Refining a minibinder against a bacterial orphan protein

A phenylalanine near the end of a target helix is the landmark of this site, touched by both helices of the starting 64-residue minibinder. The target is an orphan protein from bacteria.

Target sequence: MKKYIFLTITLLLTFSLQAKNSESSLKYCLNIEKASEAIMKLRQAGYPLQKTMETHRRFFKGNDSFSSDVMEKLIFKAYQTPKYEYKKEEIINEFKNKNYLQCLIQTRE

Starting binder sequence: MEEEEEEEEDEEKRLKSLQNFAKVLELKVLAPEIEKNKDVDPAQYKAIKMNIEGKIEKLEEEAE

Co-folded model of the target and the binder:
């Protein structure tokens, strides 16, 4: 009797974990990936941080929003990465993939 | 049902904002390449720059 109850509880917990809000989170995280790619492309092309931040302020109109804050943090992360003369595509892909993964982890609760 | 529609609309607005910002950044990636042609064909450079700036402005308005 206790063994059957234990197996039943384990199975139910597995189903619970599979029912997470994945479609909405996936769409959101794909856009985080696209933004990350574009931001790192600007960084690796030598586009000054000041100009990237000016683009951010103009687009968000200086409003403090969830999206504004997330994009600002991505910009800071990208510009803390050195500019490379070789393997720019690898650096860009690693940055976008890391941010995509982190987004998926953070939105899977 | 009304709460679900409002929540979905808020999520769509945030998603649109992110999509449009990413598109603005993609257009900014083109800027260094276009600047190389400033002296070669000034009329073409000006036309391309205006077109890009118009697209960016539209993307900013759509995100509102």
């Amino acid at each position: 009797m206790k063994k059957y109850i234990f197996l039943t509880i384990t199975l139910l917990l597995t189903f619970s974990l599979q029912a997470k809000n994945s479609e909405s989170s996936l769409k959101y995280c794909l856009n985080i990936e696209k933004a990350s790619e574009a931001i790192m492309k600007l960084r690796q092309a030598g586009y000054p941080l000041q100009k990237t931040m000016e683009t951010h302020r103009r687009f968000f109109k200086g409003n403090d929003s969830f999206s504004s804050d997330v994009m600002e943090k991505l910009i800071f992360k990208a510009y803390q990465t050195p500019k490379y003369e070789y393997k720019k595509e690898e650096i860009i892909n690693e940055f976008k993939n890391k941010n995509y993964l982190q987004c998926l982890i953070q939105t899977r609760e | 049902m009304e709460e679900e529609e409002e929540e979905e609309e808020d999520e769509e607005k945030r998603l649109k904002s992110l999509q449009n910002f990413a598109k603005v950044l993609e257009l900014k990636v083109l800027a260094p390449e276009i600047e190389k042609n400033k002296d070669v064909d000034p009329a073409q450079y000006k036309a391309i720059k205006m077109n890009i700036e118009g697209k960016i402005e539209k993307l900013e308005e759509e995100a509102e």

All structures and binding effects described here are computed with a model, and none is measured.

The landmark is target Phe59. The binder's first helix lays Phe21 against it and against target Thr55, His56, Phe60 and Met71. Along the same helix, Leu18 meets target Tyr28, Ala22 meets target Ala35, and Leu25 meets target Ile39. From the second helix, binder Glu60 forms a salt bridge with target Arg58. Each trial mutates the template, meaning the best design so far, and is judged against it.

Trial 1. E11V+N37D scores far below the starting design. In the first helix, binder Glu11 hydrogen-bonds to target Ser24, which a valine side chain cannot do, while binder Asn37 has no regular partner on the target. The variant cannot be placed reliably, so the lost bond is only one possible cause.

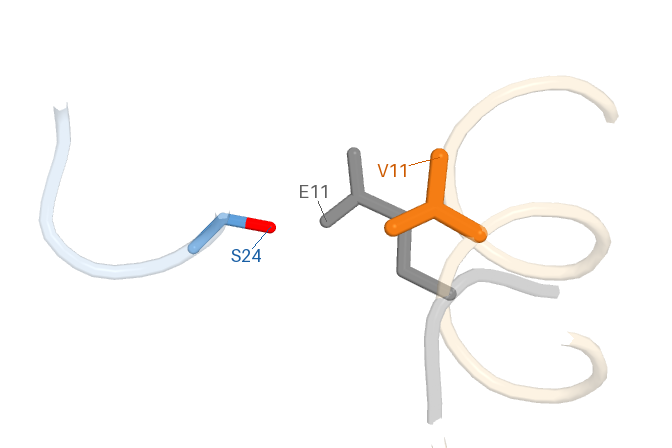
E11V beside target Ser24, with the old side chain in gray, the new one in orange and the target in blue. Only one of the repeated predictions is pictured each time, with dashes for its possible hydrogen bonds; some don't hold up in repeat predictions, and the text doesn't count them.

Trial 2. With R14N+F21Q+A22Q, predicted binding is much weaker, and no dependable complex emerges. Binder Arg14 only grazes target Ser67, but binder Phe21 fills the patch around target Phe59, and binder Ala22 lies against target Lys34 and Ala35. Polar glutamines probably suit these two largely nonpolar spots poorly, though their effects cannot be separated.

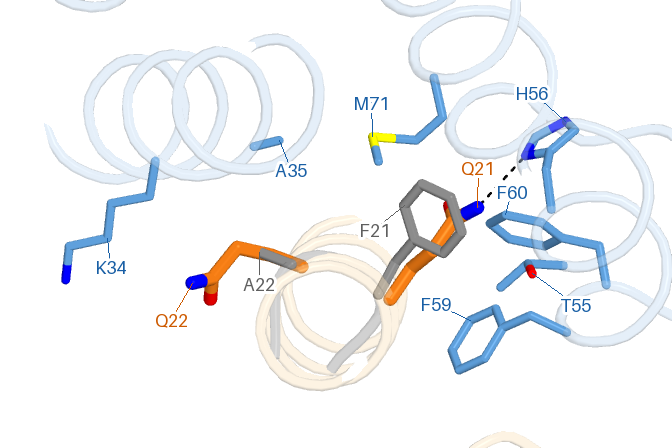
F21Q+A22Q with target Lys34, Ala35, Phe59, Phe60 and Met71.

Trial 3. E3M+N20G improves the modelled interface and becomes the template. Position 3, in the binder's N-terminal loop, has no lasting contact before or after, and glycine at 20 gives up most of the asparagine's contact with target Phe59. Elsewhere, binder Leu18 trades target Ser67 for Ile32, and binder Glu60 leaves target Phe59 and gains a backbone hydrogen bond with target Lys61. The benefit may come from this small resettling.

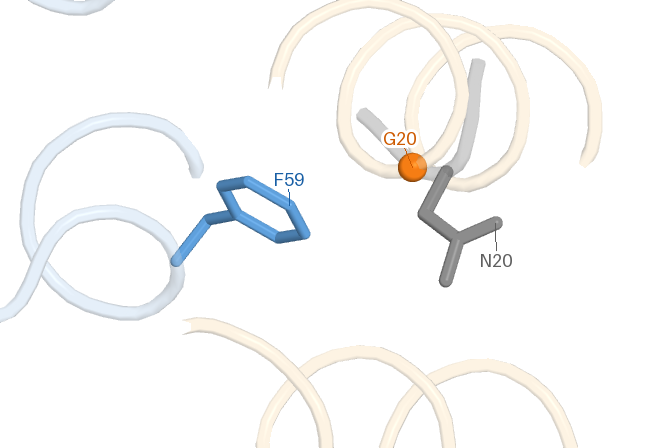
N20G next to target Phe59.

Trial 4. R14N+S17H+F21N is predicted to be strongly deleterious. In the template, Arg14 touches target Phe66, Ser17 skims the interface, and Phe21 now reaches as far as target Ile75. The variant has no trustworthy placement. Replacing a large hydrophobic ring with a short amide is a likely cause, although the other mutations may contribute.

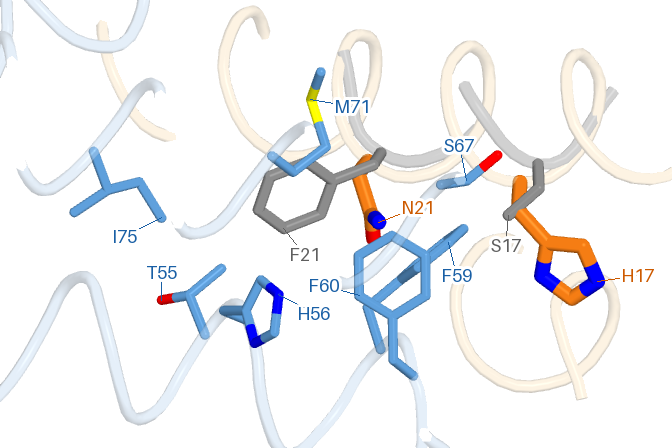
F21N+S17H laid onto the template's pose, with target Phe59, Phe60, Ser67, Met71 and Ile75.

Trial 5. Under L18P+F21K+E26Q, the modelled interface deteriorates sharply, leaving the binder's position uncertain. Proline removes the leucine that rests on target Tyr28, Asn31, Ile32 and Met71, and it tends to break helices. Lysine at 21 would bring a charge into the hydrophobic patch. Either seems more damaging than changing binder Glu26, which hardly reaches the target.

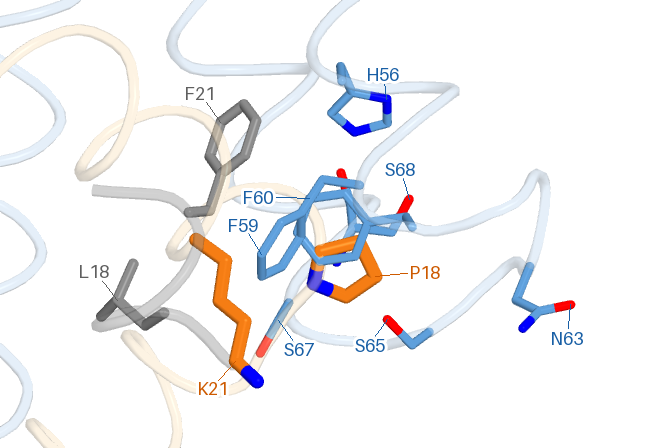
F21K+L18P laid onto the template's pose, near target His56, Phe59, Phe60 and Ser67.

Trial 6. E4F+E5R is predicted to be neutral, so the template stays. Neither loop position holds a consistent contact with the target before or after. Binder Glu64 regains a contact with target Lys61, to no evident effect.

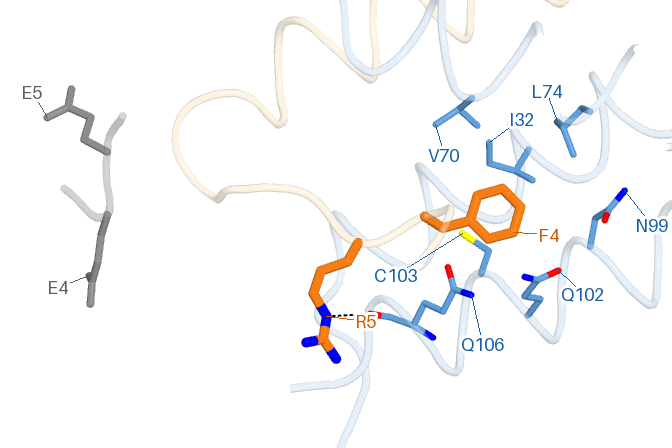
E4F+E5R with the old binder laid onto the new pose, showing target Ile32, Val70, Cys103 and Gln106.

Trial 7. E5R+E6L+L18A scores above the template, and all three mutations are carried forward. Binder Ala18 keeps only target Tyr28 of the leucine's partners, binder Leu6 brushes target Asp64, and binder Arg5 stays free. Meanwhile, binder Glu9 gains hydrogen bonds to target Ser65 and Ser67, as binder Arg14 loses its backbone bond to the latter. The loop appears to engage more closely, but no single mutation can be credited.

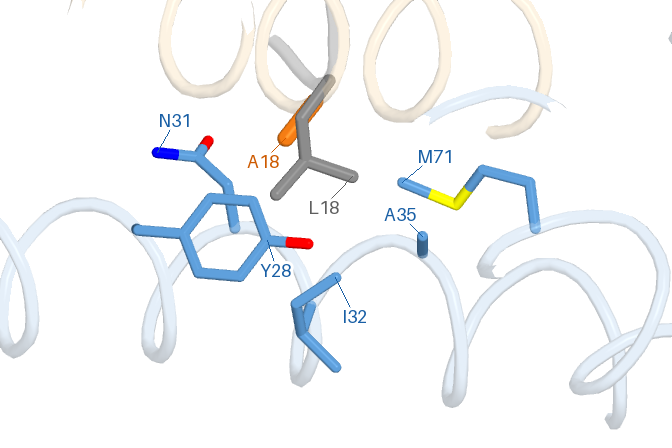
L18A among target Tyr28, Asn31, Ile32, Ala35 and Met71.

Trial 8. S17H+A63N leaves predicted binding about the same and is not kept. Binder His17 makes fuller contact with target Phe60 and Ser67 than serine does. Near the binder's C-terminus, Asn63 hydrogen-bonds to the backbone of target Phe59, replacing the alanine's backbone bond with target Lys61. Added contact does not necessarily make a better design.

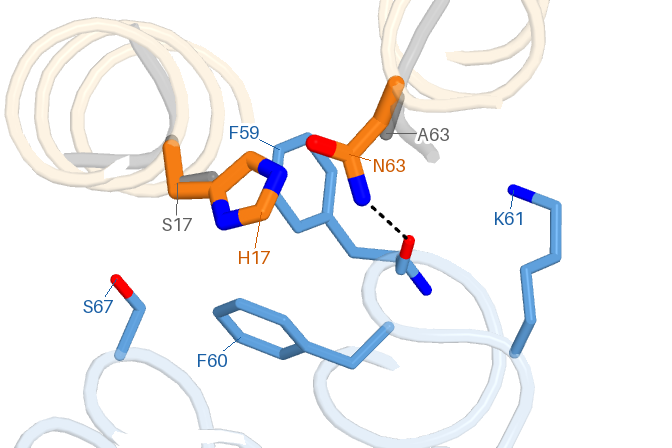
A63N+S17H with target Phe59, Phe60, Lys61 and Ser67.

Trial 9. Predicted binding is stronger with E4F+E8G+P32V, which becomes the template. Where binder Glu4 has no stable partner, Phe4 settles among target Tyr28, Ile32, Val70, Gln102, Cys103 and Gln106, with a backbone hydrogen bond to the last. The nonpolar walls of this pocket suit an aromatic ring. Binder Met3 now lies on target Val70, Lys73 and Leu74, while binder Glu9 loses its hydrogen bonds. In the first helix, binder Val32 reaches target Tyr47, which the proline does not. Binder Gly8 has no steady contact but may help the loop turn. Since E4F brings no gain in trial 6, any benefit from it seems to depend on the surrounding mutations.

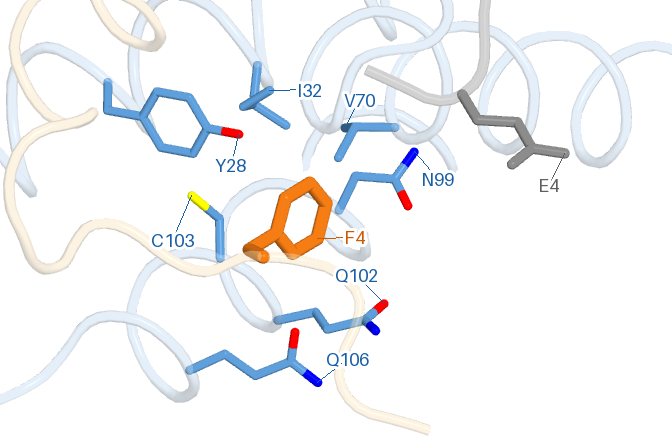
E4F with the old binder laid onto the new pose, showing target Tyr28, Ile32, Val70, Cys103 and Gln106.

Trial 10. E2Y+F4M+L15P is predicted to be deleterious. Binder Met4 leaves the pocket and only grazes target Phe66, binder Tyr2 holds target Gln106 more loosely than the glutamate does, and binder Met3 loses its packing. Proline also gives up most of binder Leu15's contact with target Ser24, Lys27 and Tyr28. Both a released loop and a disturbed helix could explain the decline.

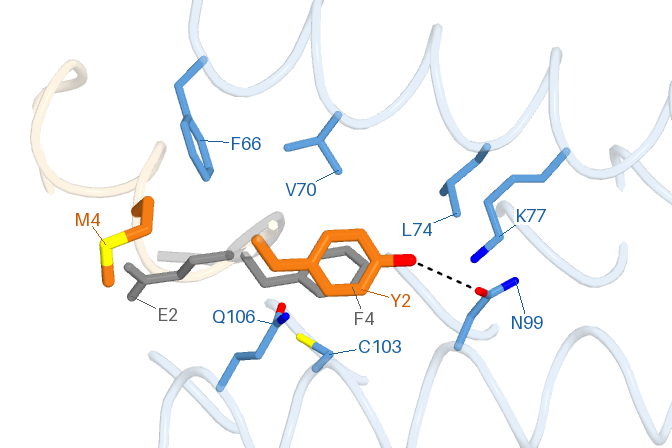
F4M+E2Y with the old binder laid onto the new pose, showing target Phe66, Val70, Cys103 and Gln106.

Trial 11. R14Q+K36Q scores level with the template, which is retained. Binder Gln14 exchanges the arginine's packing against target Phe66 for light touches there and on target Tyr28 and Ser67. Binder Gln36, unlike the lysine, hydrogen-bonds to the backbone of target Ala45. These changes may cancel, or each may matter little.

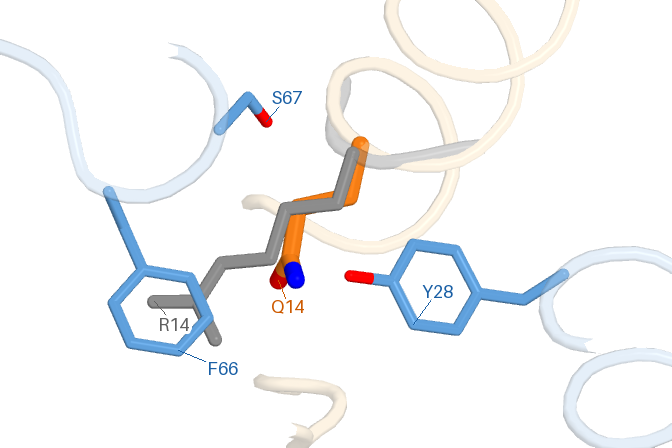
R14Q near target Tyr28, Phe66 and Ser67.

Trial 12. L15V+F21Q+L25V makes predicted binding far weaker, with no credible bound arrangement. The valines shorten two leucines, one facing target Ser24, Lys27 and Tyr28, the other target Ala35 and Ile39. A polar residue at binder position 21 is again the main suspect, as it is the feature shared with trials 2, 4 and 5.

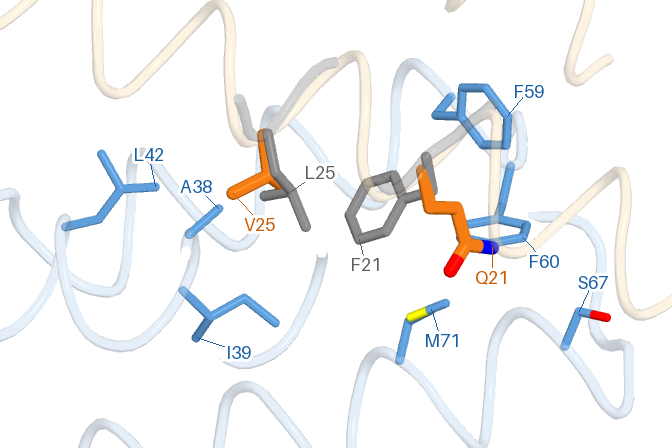
F21Q+L25V laid onto the template's pose, with target Ala38, Ile39, Phe59, Phe60 and Met71.

Trial 13. R5K+A22D+L59I scores far below the template, and the model cannot settle on a complex. Two mutations are conservative: binder Arg5 rests on target Phe66, and binder Leu59 scarcely meets target Phe59. Binder Ala22, however, sits directly against target Ala35. Aspartate would add bulk and charge to that close nonpolar contact, making it the likeliest cause.

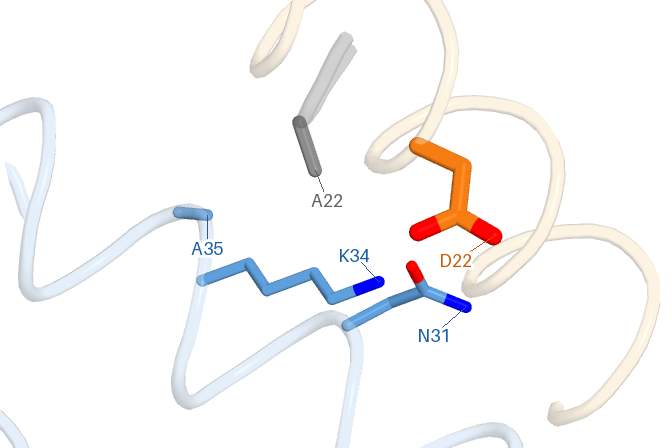
A22D laid onto the template's pose, beside target Asn31, Lys34 and Ala35.

Trial 14. With F4Y+F21I+K28Q, predicted binding is essentially unchanged, and the template stands. Binder Tyr4 keeps the phenylalanine's pocket contacts. Binder Ile21 retains target Phe59, Phe60 and Met71 but loses Thr55, His56 and Ile75. Binder Gln28 stays on target Leu42 and adds hydrogen bonds to target Tyr47 and Thr55, which may compensate. Position 21 thus seems to need hydrophobic character more than a ring as such.

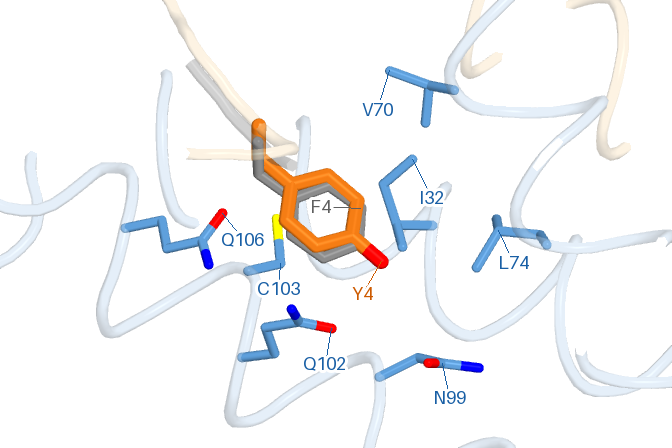
F4Y among target Ile32, Val70, Leu74, Gln102, Cys103 and Gln106.

Trial 15. M3F+Q19T+L25V is neutral in the model and is set aside. Binder Phe3 keeps target Lys73 but trades target Val70 and Leu74 for Lys77. Binder Thr19 adds a hydrogen bond to the glutamine's partner, target Asn31. Binder Val25 still covers target Ala35 and Ile39 and adds Ala38, which argues against L25V as the main problem in trial 12.

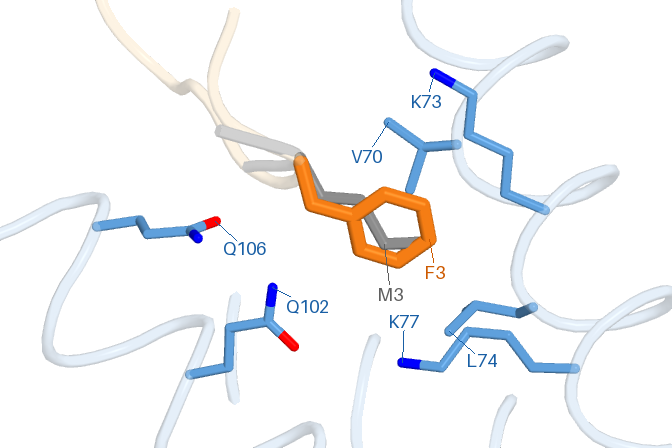
M3F with target Val70, Lys73, Leu74, Lys77 and Gln106.

Trial 16. V24I+E61Q scores about the same as the template and is not adopted. Binder Ile24 leans on target Phe59 just as valine does, and binder Gln61 drops only a marginal contact with target Lys61.

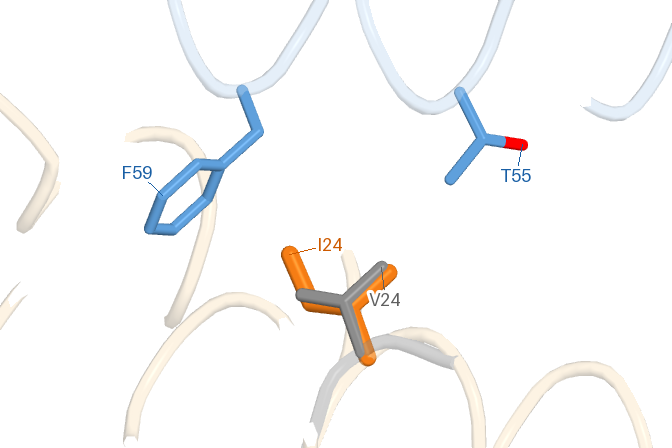
V24I beside target Thr55 and Phe59.

Trial 17. With F4Y+A18K+Q19E, the modelled interface deteriorates greatly. The binder shifts, and its positions 4, 18 and 19 lose their hold on the pocket, target Tyr28 and target Asn31, respectively. Because F4Y is tolerated in trial 14, suspicion falls on the new charges, especially a long lysine facing a mostly nonpolar surface.

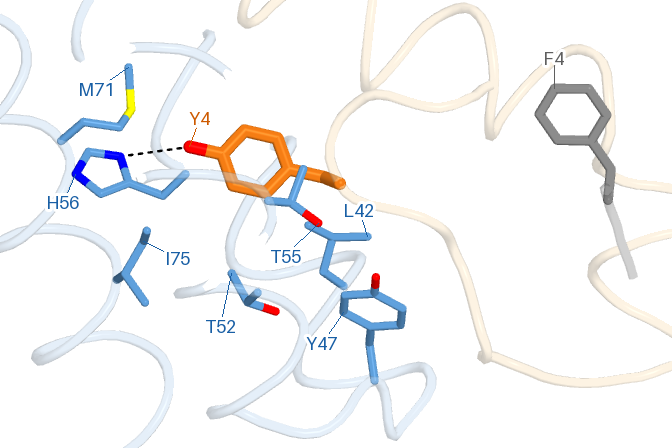
F4Y with the old binder laid onto the new pose, showing target Leu42, Tyr47, Thr55, His56 and Met71.

Trial 18. R14V+V32W+A63Y makes no clear difference to predicted binding and is not carried forward. Binder Val14 keeps target Phe66 and adds Tyr28. Binder Trp32 stays on target Tyr47 and hydrogen-bonds to the backbone of target Ala45. Binder Tyr63 gains target Phe60 but loses the backbone bond with target Lys61. Contacts in the binder's loop also reshuffle, and the larger side chains bring no net gain.

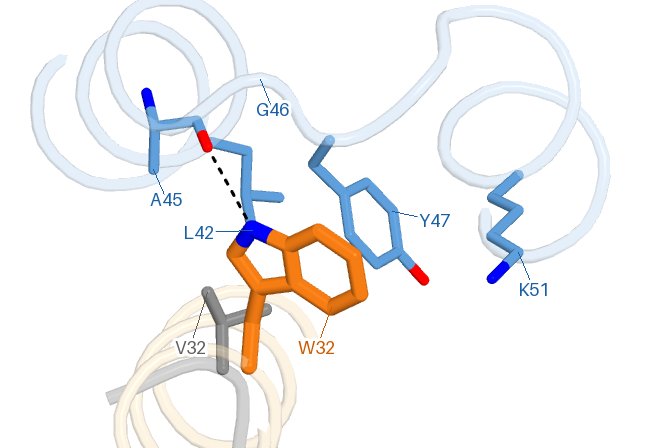
V32W near target Leu42, Ala45, Gly46, Tyr47 and Lys51.

The best design is the template from trial 9. It carries E3M+E4F+E5R+E6L+E8G+L18A+N20G+P32V and scores far above the start, with a confidently modelled interface.

Final binder sequence: MEMFRLEGEDEEKRLKSAQGFAKVLELKVLAVEIEKNKDVDPAQYKAIKMNIEGKIEKLEEEAE

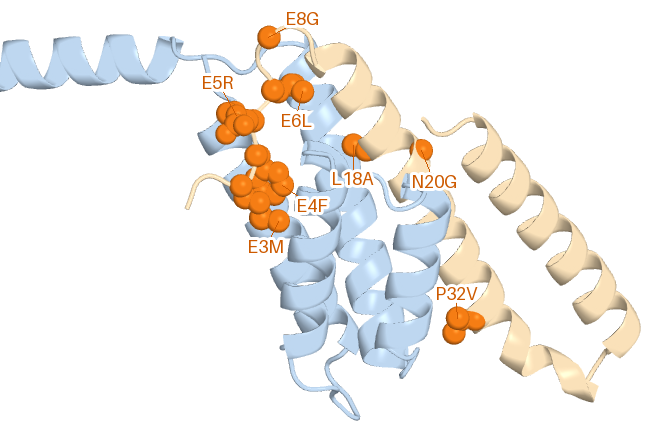
The final complex, with the target in pale blue, the binder in pale orange and the side chains that differ from the start as orange spheres.

Against this target, the predictions favor two hydrophobic anchors, although every trial combines mutations and individual roles remain inferences. One is binder position 21, against target Phe59, Phe60 and Met71, where phenylalanine serves and isoleucine is tolerated. The other is binder position 4, where phenylalanine or tyrosine can fill the pocket formed by target Tyr28, Ile32, Val70 and Cys103. That anchor appears to need a suitable setting, which here includes binder Met3, Leu6 and Gly8, with backbone hydrogen bonds to target Gln106.

Along the binder's first helix, the favored design has small residues at 18, 20 and 22, and aliphatic ones at 15, 24, 25, 29 and 32. Polar contacts border them, from binder Glu11 to target Ser24 and from binder Glu60 to target Arg58. Binder positions 14, 36 and 63 accept varied side chains, but extra hydrogen bonds there bring no predicted gain. The predictions argue against polar or charged residues at 21 and 22, new charges at 18 and 19 together, and proline at 15 or 18 in the helix that faces the target.